# Changes to a minibinder against YbeY

The target was YbeY from Alphaproteobacteria, an endoribonuclease of a family involved in ribosomal RNA maturation.

Target sequence: MSADRQSRSPRARSGVTIVVADPAWRRALPRPVGWVREVAQATLAAAGRMQDRLTVALADDQAVRVLNARYRGQDKPTNVLSFPSTDLAEGLGDIILARQTVLAEASRQGKPNAHHLAHLVAHGVLHLLGHDHARAGAAARMERLERRVLAGFAIPDPYRLPARTGWRAA

Starting design, 82 residues: MTSELYTFFKAIYKALEEAESEEEIEELFGVLRAFYKAFMDNEENEEISDEEYEKRREEQKKYLKKLYKEIEKLKKKKKKKQ

Predicted complex (target, then binder):
């Protein structure tokens, strides 16, 4: 029987890496790195892909805008930019989040920053896994996975039409 | 092992190859510099052994230095041709 080290969390063996490219994220949430990792890991688990690797960069609007010019004409949201890998040995790819846009959207929608961030992280991870919402059936499956992940964190269904303005289906 | 942000850095390299203006090149450089600093300062590395941390940082540092030098060569090449 081999002795397993318990001094390191399963996080040390996780394929999810968080990079804080914009330090202002730490003022937007108490634990942005831990939160994003938890959501990304839960999304991989919901998709049956816990062994996959990916990176989430907490960045600003400038970083996303500069690179988004190369992807204009796509259905990519300006709040998040995804770089899917073409080499499976390099993992699923990278997700880059635009802080100012994410925060402004949360404010307009009347929801906590943490809730909106969680939705976008789950959304971005599913995109890296090959999910999309261009077709009605595929969109329904993707939204169902997103709702399941968010419910695990007690976050209200982002696709439900609330009485307040600011909620929108993605 | 050193695949963090790999697809992102490849995208920056491709964008620099395609860039036509000094303004675009400088903006891409700014993004690269910010991500390089963030990559080197990643707090998650504090949760591993000192030996593994140092090994990982040295590998990352070498990779990013190579990429940065290639980008500088592209910047000079574009300036010279314009």

The site centred on a largely hydrophobic surface formed by target strands (Val19, Ala57, Phe83, Ile96) and a helix (Ala63, Val66, Leu67), alongside the charged Arg70, Glu90 and Asp94. The starting binder covered it with its first two helices and adjoining loops. All structures and binding effects described here were computed, and none was measured in an experiment.

Each variant was made from, and compared with, the best design up to that point, called the working design.

## 1. Alanine 11 to lysine

Changing alanine 11 to lysine in the binder's first helix left predicted binding unchanged. Alanine had rested against target Phe83. Lysine kept that contact, reached target Tyr71 and made a backbone hydrogen bond to it, while binder Ile12 lost target Leu67. These effects may have cancelled, and alanine stayed.

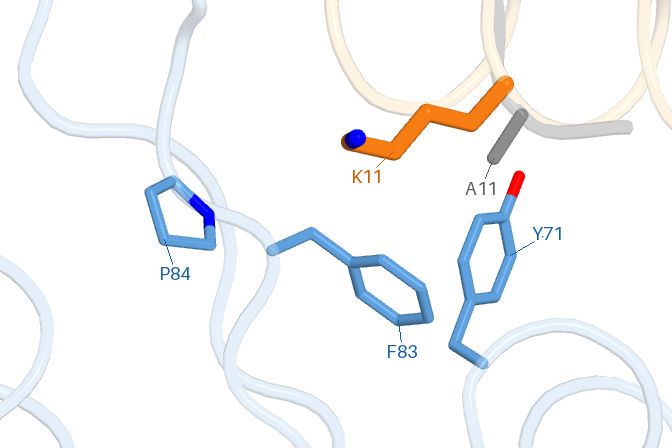
Alanine 11 (gray) to lysine (orange), with target Tyr71, Phe83 and Pro84 in blue. The close-ups each come from a single predicted structure, whose polar contacts are dashed; only those that persist from model to model count as bonds in the text.

## 2. Threonine 7 to proline, phenylalanine 8 to leucine

With threonine 7 changed to proline and phenylalanine 8 to leucine, predicted binding was improved. Near the start of the first helix, threonine had hydrogen-bonded to target Asp94 and the Phe83 backbone. Proline gave up those bonds and lay against target Phe83, Pro84, Ser85 and Asp94. Leucine preserved phenylalanine's contacts with target Leu67, Asp94 and Ile96, including the backbone hydrogen bond to Asp94, and added Phe83 as the binder shifted.

Proline often suits a helix's first turn, and the smaller leucine may have fitted more easily, but their contributions could not be separated. Both entered the working design.

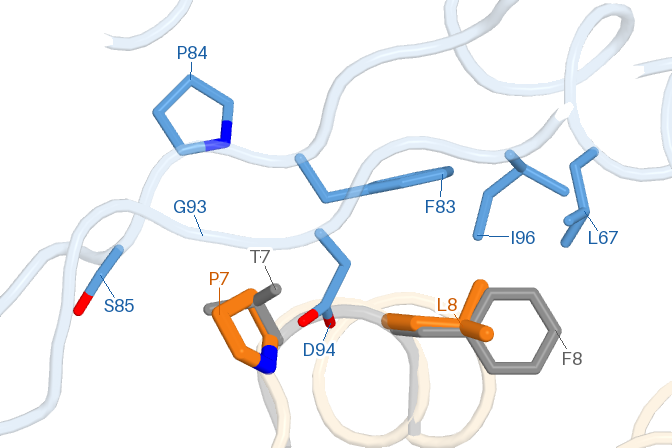
Threonine 7 to proline and phenylalanine 8 to leucine, with target residues including Leu67, Phe83, Asp94 and Ile96.

## 3. Glutamate 27 to valine

Predicted binding was about the same after changing glutamate 27 to valine in the second helix. The side chain exchanged target Val66 for Gln62 and Ala63. The binder moved, gaining contacts around target Arg70 and Tyr71, but its Leu8 lost target Ile96 and its Val31 lost target Ala63 and Val66. This apparently even trade was not kept.

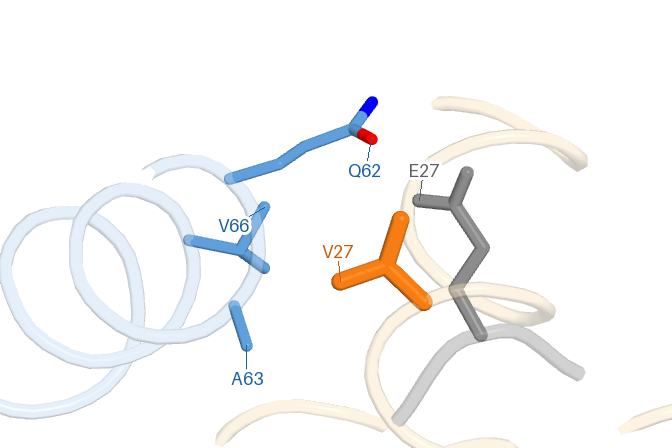
Glutamate 27 to valine beside target Gln62, Ala63 and Val66, with the old binder laid onto the new pose.

## 4. Glutamate 43 to alanine

The change of glutamate 43 to alanine brought neither a predicted gain nor a loss. From the loop after the second helix, glutamate had formed a salt bridge with target Arg26 and touched Val33, whereas alanine made no lasting contact. Those interactions therefore seemed dispensable, although glutamate stayed.

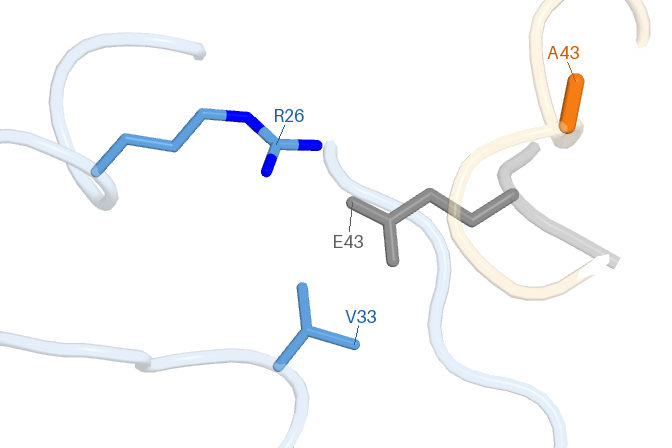
Glutamate 43 to alanine, with target Arg26 and Val33.

## 5. Glutamate 47 to valine

Changing glutamate 47 to valine in the same loop made predicted binding stronger. Neither residue touched the target consistently, and the salt bridge from binder Glu43 to target Arg26 disappeared, so the contacts did not explain the result. Val47 was carried forward.

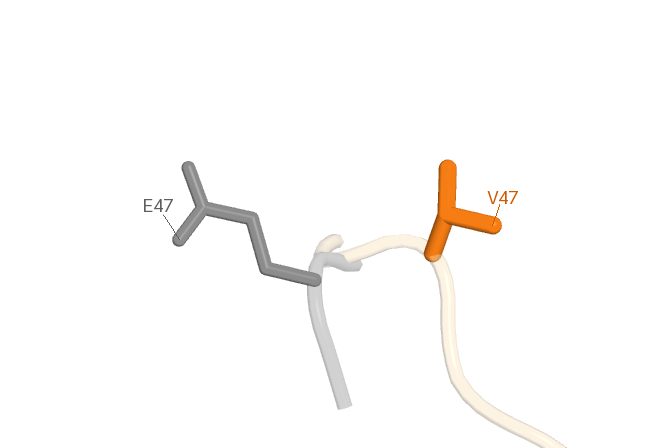
Glutamate 47 to valine, with the old binder laid onto the new pose and no target residue close enough to draw.

## 6. Alanine 11 to isoleucine, isoleucine 12 to valine

Together, alanine 11 to isoleucine and isoleucine 12 to valine produced a large predicted loss. Ile11 kept target Phe83 and added Asp94 and Tyr71, with a backbone hydrogen bond to the latter, but the shorter Val12 no longer reached target Leu67. As the binder shifted, its Pro7 left target Phe83 and Pro84, and its Tyr6 left target Asp94. Crowding at position 11, lost packing at 12, or both may have unseated the helix. Neither change was kept.

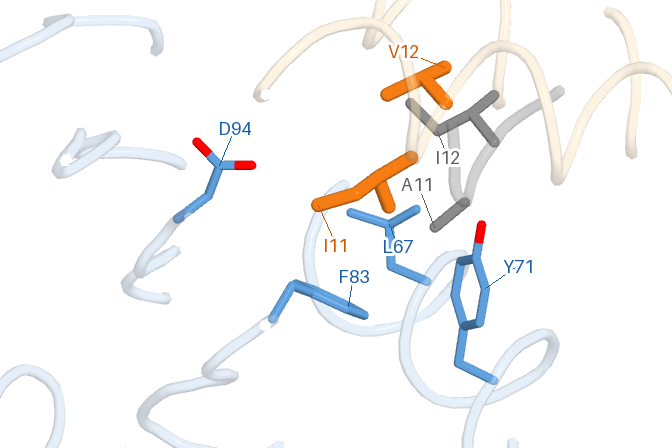
Alanine 11 to isoleucine and isoleucine 12 to valine, with target Leu67, Tyr71, Phe83 and Asp94.

## 7. Alanine 11 to lysine

When alanine 11 to lysine was repeated on the current working design, predicted binding was far weaker. Alanine had sat against target Phe83, but this variant could not be placed reliably, leaving its contacts unknown. Since the change had been neutral in variant 1, the intervening changes, perhaps nearby Pro7 and Leu8, may have left less room for a long side chain. Alanine remained.

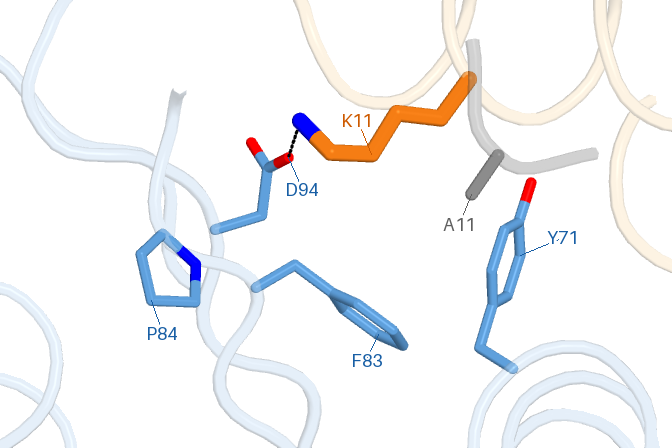
Alanine 11 to lysine, with target Tyr71, Phe83, Pro84 and Asp94.

## 8. Alanine 34 to leucine

Alanine 34 to leucine, in the second helix, left predicted binding essentially unchanged. Leucine reached target Ala21, where alanine had lacked a regular partner. However, the binder shifted, breaking the salt bridge from its Glu18 to target Arg70 and separating its Tyr6 and Leu28 from target Asp94 and Val66, respectively. These losses may have offset the new packing, and the change was set aside.

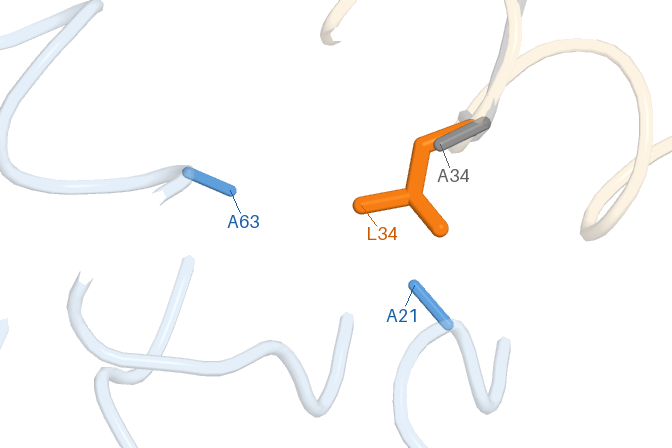
Alanine 34 to leucine, with target Ala21 and Ala63.

## 9. Glutamate 24 to leucine, glutamate 27 to serine

Changing glutamate 24 to leucine and glutamate 27 to serine reduced predicted binding. In the second helix, position 24 traded a salt bridge with target Arg70 for packing against Gln62 and Val66 and a backbone hydrogen bond to Gln62. Position 27 left target Val66 and hydrogen-bonded to Asp60. The binder also moved, drawing its Pro7 away from target Pro84 and Ser85. The new contacts apparently did not repay these losses, and both glutamates stayed.

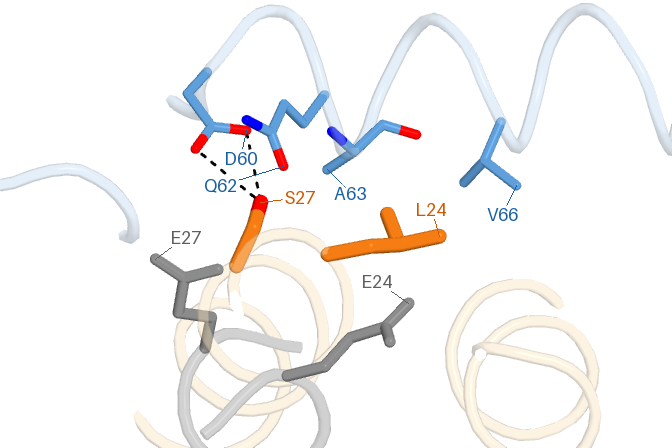
Glutamate 24 to leucine and glutamate 27 to serine near target Asp60, Gln62, Ala63 and Val66, with the old binder laid onto the new pose.

## 10. Asparagine 45 to glutamate

Asparagine 45 to glutamate gave a predicted gain. This loop position had made no persistent contact, and it now formed a salt bridge with target Arg26. In the shifted pose, binder Ser3, Glu4 and Leu5 met target Gly91, Thr17 and Thr55, respectively, while binder Tyr6 and Phe39 lost packing. An acid plausibly suited this basic patch, though variants 4 and 5 suggested that a bridge to target Arg26 need not matter alone, so the repositioning may also have helped. Glu45 joined the working design.

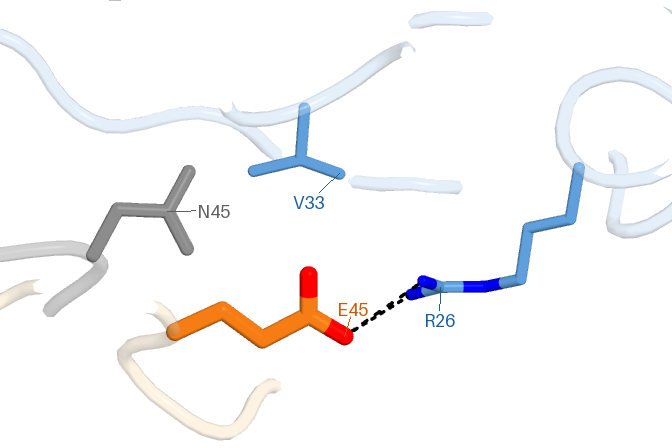
Asparagine 45 to glutamate beside target Arg26 and Val33, with the old binder laid onto the new pose.

## 11. Threonine 2 to alanine

With threonine 2 changed to alanine, predicted binding held steady. Threonine, in the N-terminal loop, had only grazed target Glu90, so there was probably little to lose when alanine made no stable contact. Binder Ser3 lost target Gly91, while binder Glu44 gained a hydrogen bond to the backbone of target Ile18. Threonine was retained.

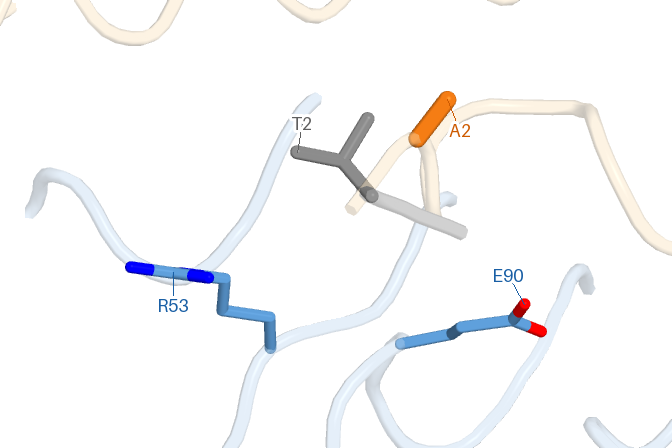
Threonine 2 to alanine, with target Arg53 and Glu90.

## 12. Phenylalanine 39 to tyrosine

Changing phenylalanine 39 to tyrosine in the second helix made predicted binding weaker. Phenylalanine had just brushed target Val19, whereas tyrosine pressed against Val19 and Thr55 and hydrogen-bonded to Asp94. Meanwhile, binder Ser3, Glu4 and Leu5 lost the contacts acquired in variant 10. The added hydroxyl may have displaced the N-terminal loop, costing more than its hydrogen bond supplied. Phenylalanine stayed.

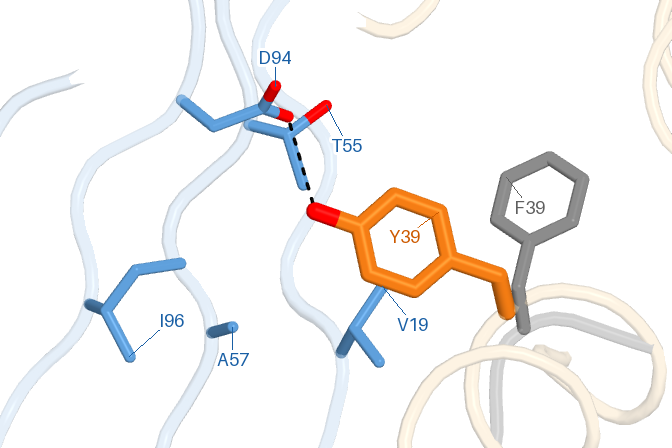
Phenylalanine 39 to tyrosine, with target Val19, Thr55, Ala57, Asp94 and Ile96.

## 13. Valine 31 to threonine, glutamate 44 to arginine

After valine 31 to threonine and glutamate 44 to arginine, predicted binding was greatly reduced. Valine had nestled among target Ala63, Val66 and Leu67; threonine lost Val66 and brought a hydroxyl to that nonpolar patch. In the loop, glutamate had formed a salt bridge with target Arg37, while the like-charged arginine found no regular partner. Either mismatch could have been responsible, and both changes were dropped.

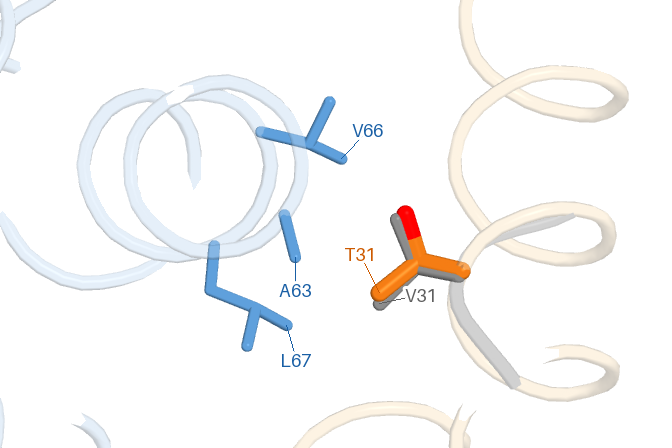
Valine 31 to threonine, with target Ala63, Val66 and Leu67.

## 14. Glutamate 4 to proline

Glutamate 4 to proline yielded a large predicted gain. Proline kept the contact with target Thr17 and added Thr55. Nearby, binder Thr2 settled against target Glu90 and binder Leu5 against target Val19; farther away, binder Asp50 formed a salt bridge with target Arg13. Proline's ring restricts the backbone and may have held the N-terminal loop in a shape suited to the target's strands. Pro4 was adopted.

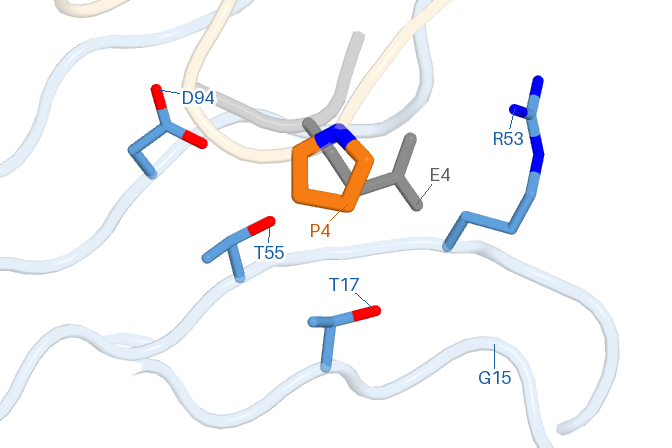
Glutamate 4 to proline, with target Gly15, Thr17, Arg53, Thr55 and Asp94.

## 15. Lysine 61 to phenylalanine

Changing lysine 61 to phenylalanine in the third helix caused a large predicted loss. Neither side chain had a lasting target contact, yet binder Glu45 lost target Val33 and Arg37, and binder Glu46 lost its salt bridge with target Arg31. The effect seemed indirect, perhaps through the aromatic ring altering how the binder supported that loop. Lysine stayed.

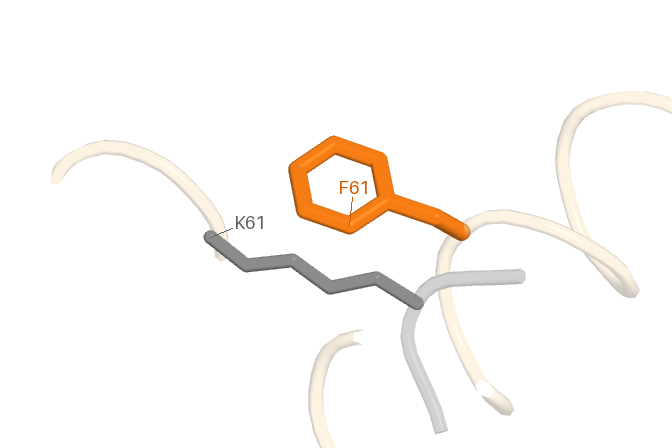
Lysine 61 to phenylalanine, with the old binder laid onto the new pose and no target residue near enough to show.

## 16. Glutamate 52 to aspartate

Glutamate 52 to aspartate made no appreciable difference to predicted binding. Shortening this third-helix side chain preserved its charge and removed only a glancing contact with target Arg13, which probably contributed little. The working design stood.

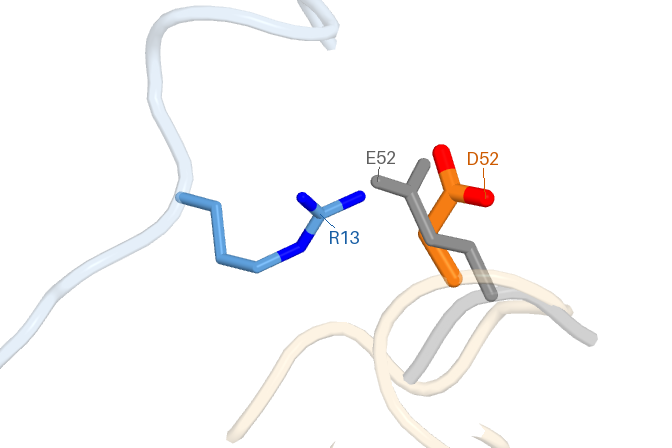
Glutamate 52 to aspartate, with target Arg13.

## 17. Threonine 2 to alanine

Threonine 2 to alanine, now in the presence of binder Pro4, again left predicted binding unchanged. Threonine had leaned on target Glu90, while alanine only skimmed Arg53, Ala89 and Glu90. Binder Ala11 also lost target Tyr71. Neither contact appeared essential, and the change was not adopted.

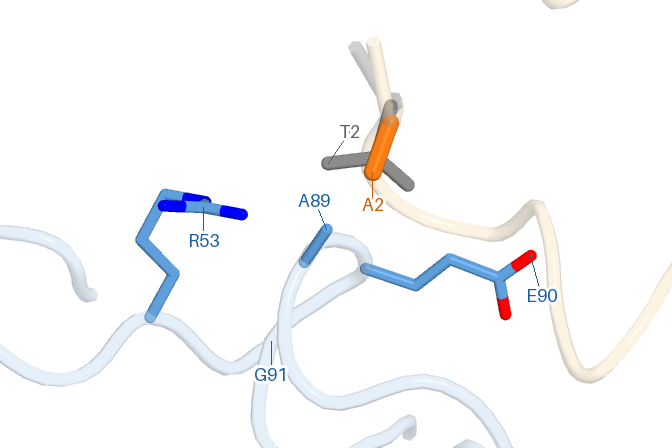
Threonine 2 to alanine, with target Arg53, Ala89, Glu90 and Gly91.

## The final design and what the target favors

Variant 14 was the best overall, carrying Pro4, Pro7, Leu8, Glu45 and Val47. Its predicted binding was far stronger than that of the starting design, and its interface was modelled with confidence.

Final sequence: MTSPLYPLFKAIYKALEEAESEEEIEELFGVLRAFYKAFMDNEEEEVISDEEYEKRREEQKKYLKKLYKEIEKLKKKKKKKQ

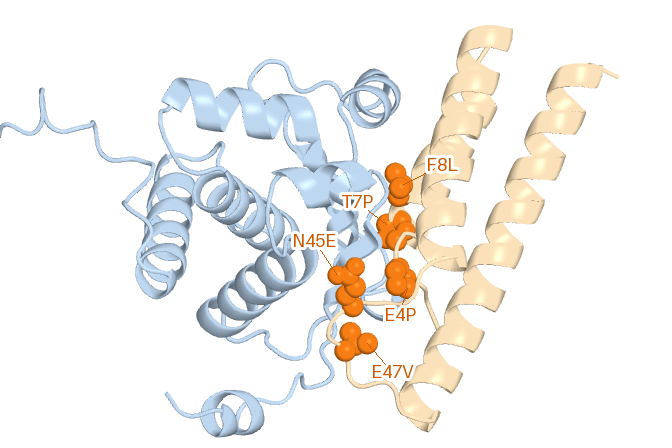
The whole final complex, with the target pale blue, the binder pale orange and side chains that differ from the start as orange spheres.

The predictions favored a compact nonpolar face on the binder's first helix: Pro7, Leu8 and a small Ala11 around target Phe83, with Ile12 reaching target Leu67. Just before it, binder Pro4 and Leu5 covered target Thr17, Val19 and Thr55, and the backbones of binder Leu5 and Leu8 hydrogen-bonded to target Asp94. On the second helix, hydrophobic Val31 met the target's helix, while binder Phe35, never varied, spanned a patch that included target Ala21, Ala57 and Ile96.

At the rim, the favored design set acids against arginines: binder Glu18 with target Arg70, and binder Glu45, Glu46 and Asp50 with target Arg26, Arg11, Arg31 and Arg13.

The predictions argued against tyrosine at binder position 39, phenylalanine at 61 and, in the later background, lysine at 11. Less certainly, because the changes came in pairs, they disfavored enlarging position 11 while shortening 12, removing the acids at 24 and 27, and making 31 polar while making 44 positive. Overall, they favored snug nonpolar side chains at the centre and acids at the edge, placed so that the binder's N-terminal segment stayed seated.